Variants of a minibinder against glycine cleavage system H protein

The target is the glycine cleavage system H protein from Basidiomycota: MLRQFSTFARSKRSSPVARASFVRPVAASFAARRWASSTRYTIEHEWITYDDETYIGTIGITDYAAKSLGDVVFVELPNPSDEIATGDTIGSVESVKAASDIYAPVSGTVEEVNTALADQSSLLNKSPEQDGWLCKIKLTRPTEFDGLLTAEAYKAHCEGSED

The starting design is a helical minibinder of 76 residues: SNEEREELIEELKTAIKILKKRVKRLQKRVKKYKADVAAGIRVKLNKKKIKRSKEKIKETKIEIIILTILLNILLN

Co-folded model of the target and the binder:
Amino acid sequence: MLRQFSTFARSKRSSPVARASFVRPVAASFAARRWASSTRYTIEHEWITYDDETYIGTIGITDYAAKSLGDVVFVELPNPSDEIATGDTIGSVESVKAASDIYAPVSGTVEEVNTALADQSSLLNKSPEQDGWLCKIKLTRPTEFDGLLTAEAYKAHCEGSED
Amino acid sequence: SNEEREELIEELKTAIKILKKRVKRLQKRVKKYKADVAAGIRVKLNKKKIKRSKEKIKETKIEIIILTILLNILLN
């Protein structure tokens, strides 16, 4: 029984999975699937965390954007069932000193909006990249996600903008 | 109290300023969507966005009027 998990060269895997985890070409398939959810960024300071099994993307603003805005007083969210395309304005975030439009990072259909932001806009200041998510969309063109900025590229973008 | 009244006055002034900026942003959106329609880009979608944005502009302008009336009452 446990012999199935004590594979040669592999017996040291801390929690070896069933035999199916060894299917070839394992490295390519495993690498492609180990990031069932990953985060990309736009130059307009949006983030999207995409689950490629469900095609659901969660969208928000970055910590950099939230700090630049200051204390958030109002959030405009899209409507559920809205069909959006990459680059569409899907909402806005307003502070006492500034306001910014939110642009769709990818094309999709709005599945859910974060209704907590109506009562607690300060979630965008406290937790912009976690609890302060804006909306969830079902992507209609998932390849658009691959064209977005990685975390490293986004960090470089922010550092270059400070000049 | 006087402190509460002055705080409300400042909140109304700030809200009106924010709403006026919102109207300007929405007007800029409409201008972009109209340009896209004229270029034949996603015409049906952009016409829908124009309609929605114009409705938001109208609603926001009404809110500015209401808050301006309230501000004037508090200043008198």

The site on the target consists mostly of strand residues (V73, F74, E76, D82, E83, I84, D88, T89, G91, S92, E94, A99 and D101), with N79, A85 and V96 in loops. It mixes acidic side chains with nonpolar and small polar ones. All structures and binding changes described here come from computation, and none is a laboratory measurement. Each trial makes one replacement in the running best, which at first is the starting design.

1. L26→Y, in the binder's first helix, is predicted to improve binding. With leucine the binder has no reliable placement on the target, whereas the new tyrosine rests against target E76. The broad ring may offer the glutamate a surface that helps seat the helix. Y26 is carried forward.

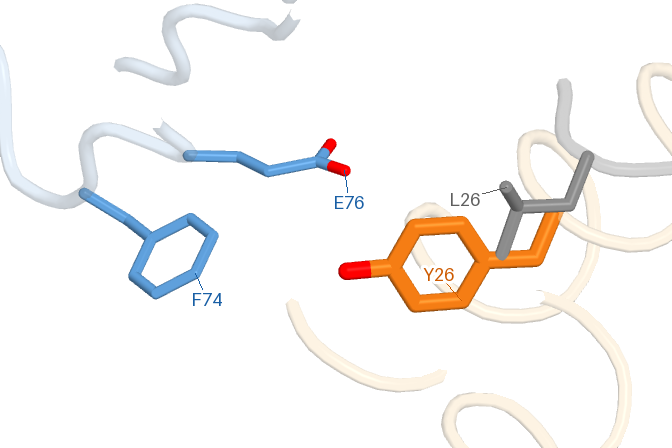
Binder L26→Y near target F74 and E76, with the old side chain in gray, the new one in orange and target residues in blue. Here and below, any dashes link polar atoms that lie close in one sampled model; a bond that most other predictions lack is treated as absent in the text.

2. R42→K, in the binder's loop, makes predicted binding much weaker. The arginine forms a salt bridge with target D88, and with lysine the binder can no longer be placed with confidence. Both are positive, so arginine's reach or its flat guanidinium group, which can donate several hydrogen bonds, probably matters beyond the charge. R42 stays.

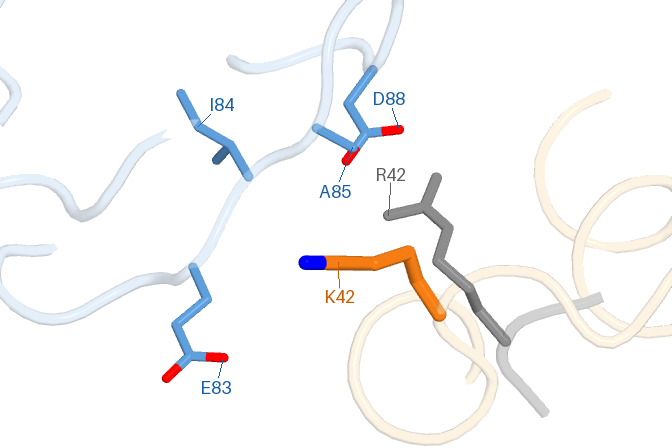
Binder R42→K, with target E83, I84, A85 and D88.

3. With S53→Y, in the second helix, predicted binding is stronger. The serine makes no consistent contact with the target, while the tyrosine lies against target E76 and hydrogen bonds to it. The longer side chain appears to carry a hydroxyl across a gap that serine cannot span. The running best now has Y26 and Y53, which meet the same glutamate from different helices.

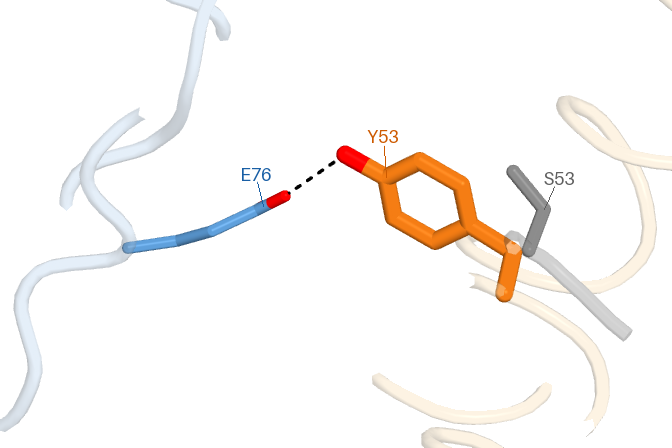
Binder S53→Y beside target E76.

4. Y53→K is predicted to impair binding. Lysine trades the tyrosine's packing and hydrogen bond for a salt bridge with target E76, and binder R25 gains a contact with target A99. Opposite charges are a natural match, but a flexible ion pair is apparently worth less here than the ring and its hydroxyl. Y53 is kept.

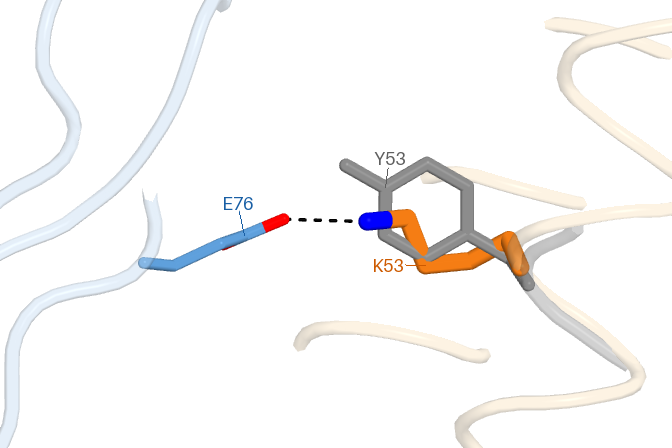
Binder Y53→K beside target E76.

5. After Y53→N, predicted binding is reduced. Asparagine loses both the packing and the hydrogen bond to target E76 and finds no lasting contact in their place. Like serine, it can hydrogen bond but is probably too short to do so from here. The running best keeps its tyrosine.

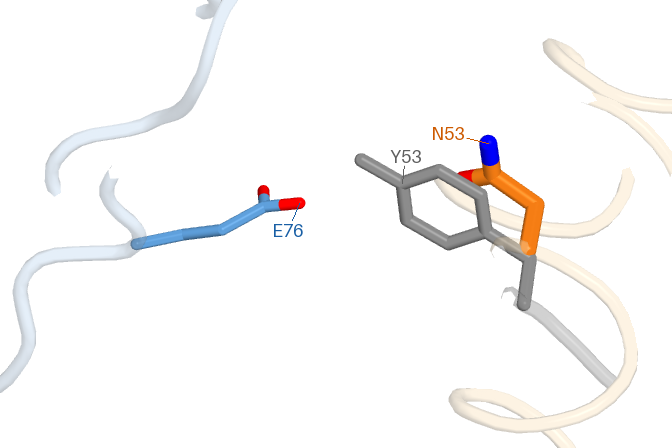
Binder Y53→N, shown with target E76.

6. L45→E, in the second helix, leaves predicted binding essentially unchanged. The leucine only grazes target E83, and the glutamate puts a negative charge near that acidic residue. Any repulsion seems to cost little, perhaps because the side chains can turn toward water. The replacement is not carried forward.

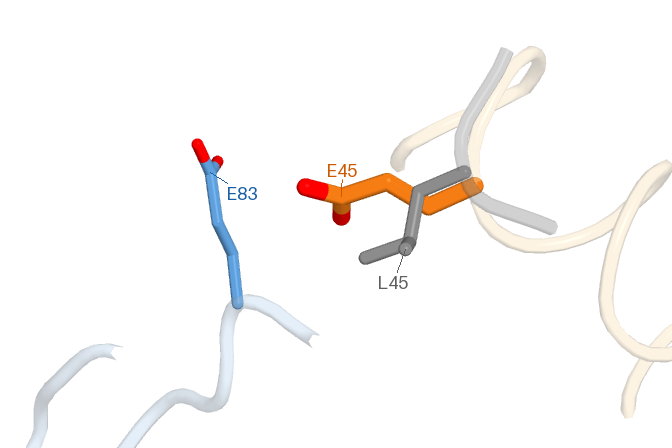
Binder L45→E near target E83.

7. R22→N, in the first helix, is predicted to impair binding severely. The arginine lies against target F74 and E94 and forms a salt bridge with the latter, while the asparagine variant has no dependable pose. A short, neutral side chain gives up both reach and charge, and this trial cannot separate the two losses. R22 stays.

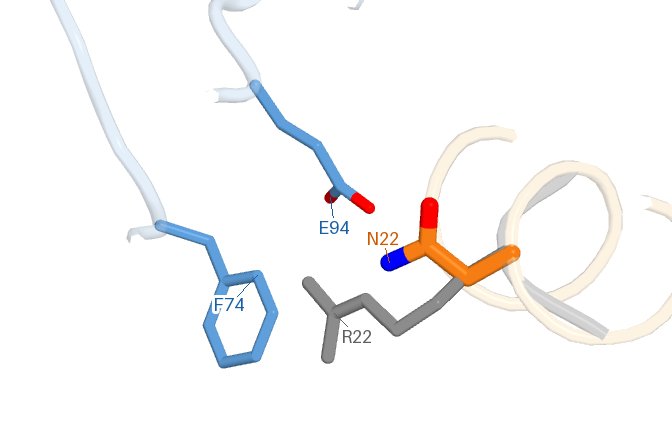
Binder R22→N, laid onto the earlier design's pose, with target F74 and E94.

8. With R25→F, one turn along the same helix, predicted binding is far weaker. R25 also presses against target E94 and pairs with its charge. With phenylalanine, the binder's position on the target becomes uncertain. A nonpolar ring cannot make the salt bridge, and it probably suits this acidic surface poorly. R25 is retained.

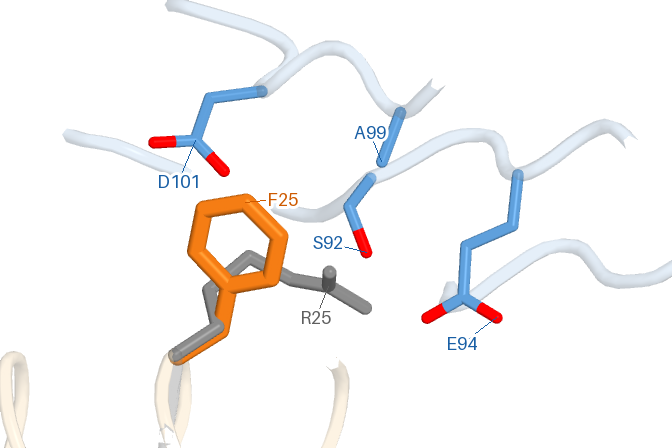
Binder R25→F, laid onto the earlier design's pose, with target S92, E94, A99 and D101.

9. T14→W, earlier in the first helix, greatly reduces predicted binding. The threonine just brushes target V96. The tryptophan instead contacts target S107 and R141, outside the site, with the binder in a different pose. These contacts therefore belong to another arrangement altogether, possibly because the bulky ring is hard to fit into the original one. T14 stays.

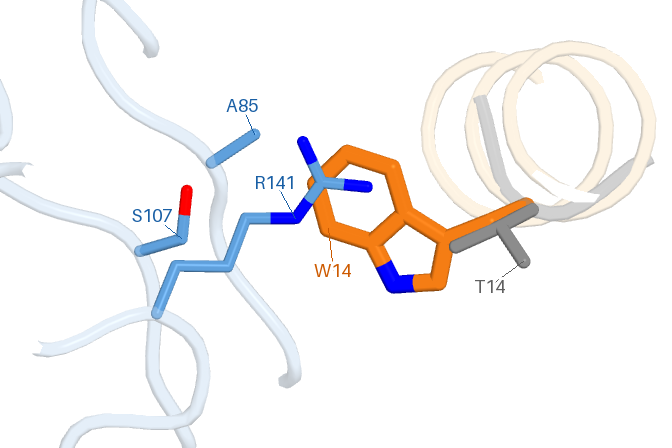
Binder T14→W, with the old binder laid onto the new pose, near target A85, S107 and R141.

10. Predicted binding is about the same with L45→K. Like the leucine, the lysine makes only marginal contact with target E83, and no salt bridge appears. Since glutamate also makes little difference, charge seems to count for little at this position. The running best keeps L45.

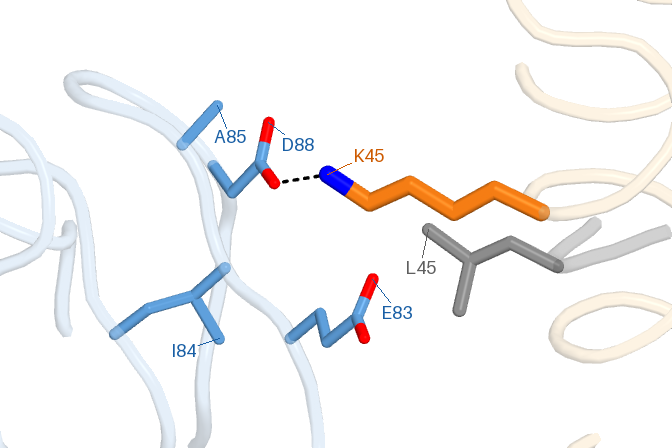
Binder L45→K, with target E83, I84, A85 and D88.

11. R22→K makes predicted binding much weaker. Where arginine engages target F74 and E94 together, lysine leaves the binder without a convincing placement. The charge is preserved this time, which suggests that the shape and hydrogen bonding of the guanidinium group matter as well. R22 is kept.

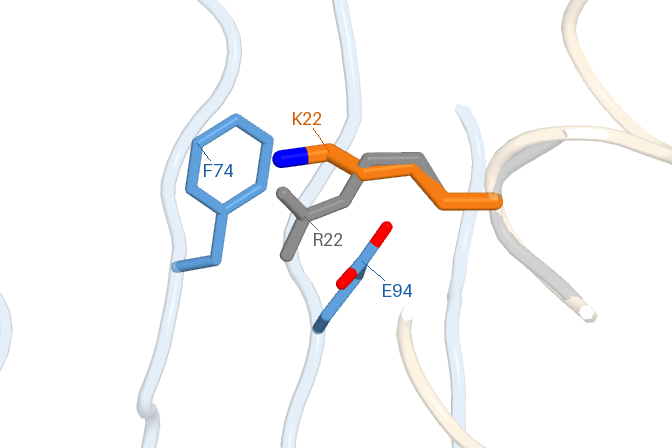
Binder R22→K, overlaid on the earlier design's pose, with target F74 and E94.

12. I18→F, in the first helix, is predicted to impair binding. The isoleucine lightly touches target V73, E94, S95 and V96, and the phenylalanine packs more fully against V73 and V96. A ring against two valines looks like a good hydrophobic match, so the contacts do not explain the result. I18 stays.

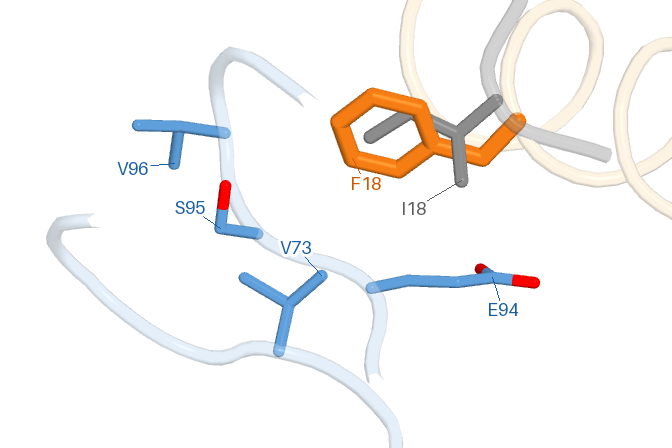
Binder I18→F among target V73, E94, S95 and V96.

13. With L45→V, predicted binding is improved. Valine, like leucine, only skims target E83, but binder R42 gains a hydrogen bond to the backbone of E83. The benefit may be indirect: valine is shorter than leucine, glutamate or lysine and could let the neighboring loop settle closer to the target. V45 joins Y26 and Y53 in the running best.

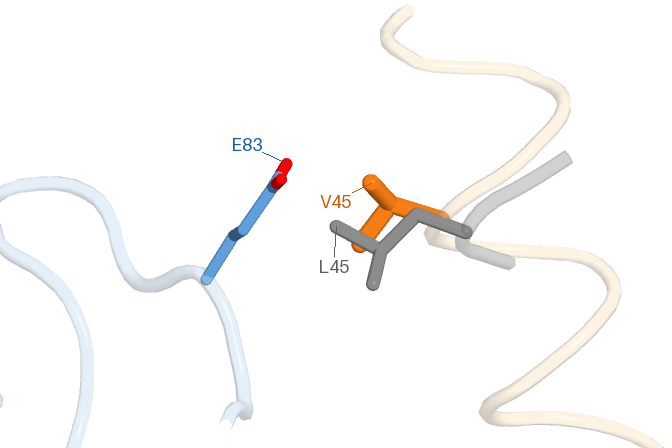
Binder L45→V near target E83.

14. Y53→R is predicted to impair binding greatly. As with lysine, a salt bridge to target E76 takes the place of the tyrosine's packing and hydrogen bond. This again suggests that the ring and hydroxyl suit the position better than a positive charge, although the contacts do not show why arginine fares worse than lysine. Y53 remains.

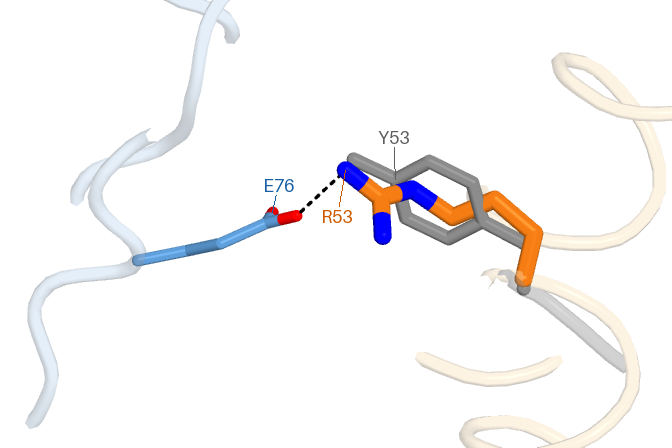
Binder Y53→R beside target E76.

15. After R22→T, predicted binding is far weaker. The binder has no reliable pose once the arginine's contacts with target F74 and E94 are removed. Threonine is short and uncharged, so it presumably can neither cover the ring nor pair with the carboxylate. R22 stays.

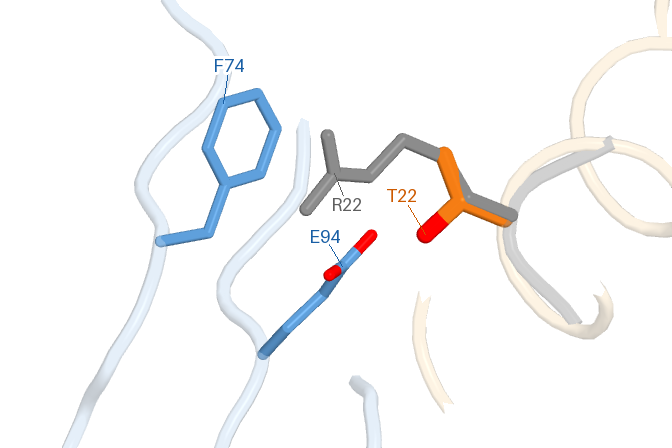
Binder R22→T, laid onto the earlier design's pose, with target F74 and E94.

16. R42→K, now made in the design carrying V45, again reduces predicted binding sharply. Here the arginine has both the salt bridge to target D88 and the hydrogen bond to the target's E83 backbone, and the lysine variant cannot be placed with any certainty. The preference for arginine thus holds with either leucine or valine at binder position 45. R42 is kept.

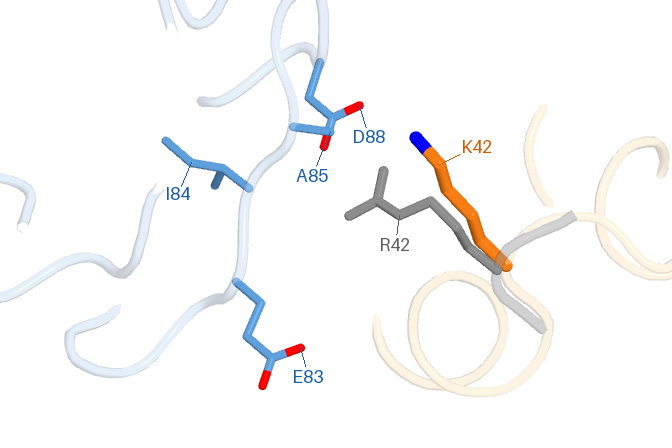
Binder R42→K, overlaid on the earlier design's pose, with target E83, I84, A85 and D88.

The best design overall is that of trial 13, which combines L26→Y, S53→Y and L45→V. Its predicted binding is far stronger than the starting design's, and its interface is modelled with confidence.

Its sequence is: SNEEREELIEELKTAIKILKKRVKRYQKRVKKYKADVAAGIRVKVNKKKIKRYKEKIKETKIEIIILTILLNILLN

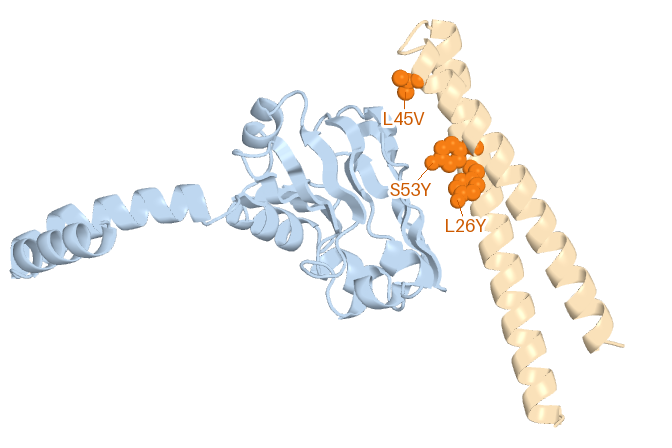
The whole final complex, with the target in pale blue, the binder in pale orange and the side chains that differ from the start (Y26, V45 and Y53) as orange spheres.

The predictions favor a binder that meets this target's acidic strands with arginines. Binder R22 lies on target F74 and pairs with E94, binder R25 also pairs with E94, and binder R42 links target D88 with the E83 backbone. Lysine is a poor substitute at positions 22 and 42. Binder R29 forms salt bridges with target E76 and D101, rests on T89 and hydrogen bonds to the G91 backbone. Binder K49 pairs with target D88, and binder R52 pairs with target D82 while touching N79. Positions 29, 49 and 52 are not varied, so their importance is inferred from contacts alone.

Around target E76, the predictions favor tyrosine at binder positions 26 and 53, and at 53 it outperforms both the short polar and the positive side chains tried. Position 45 does best with the compact valine and gains nothing evident from either charge. The predictions argue against replacing the arginines at 22, 25 and 42, and against large aromatic rings at 14 and 18, near target V96, where the smaller threonine and isoleucine are preferred.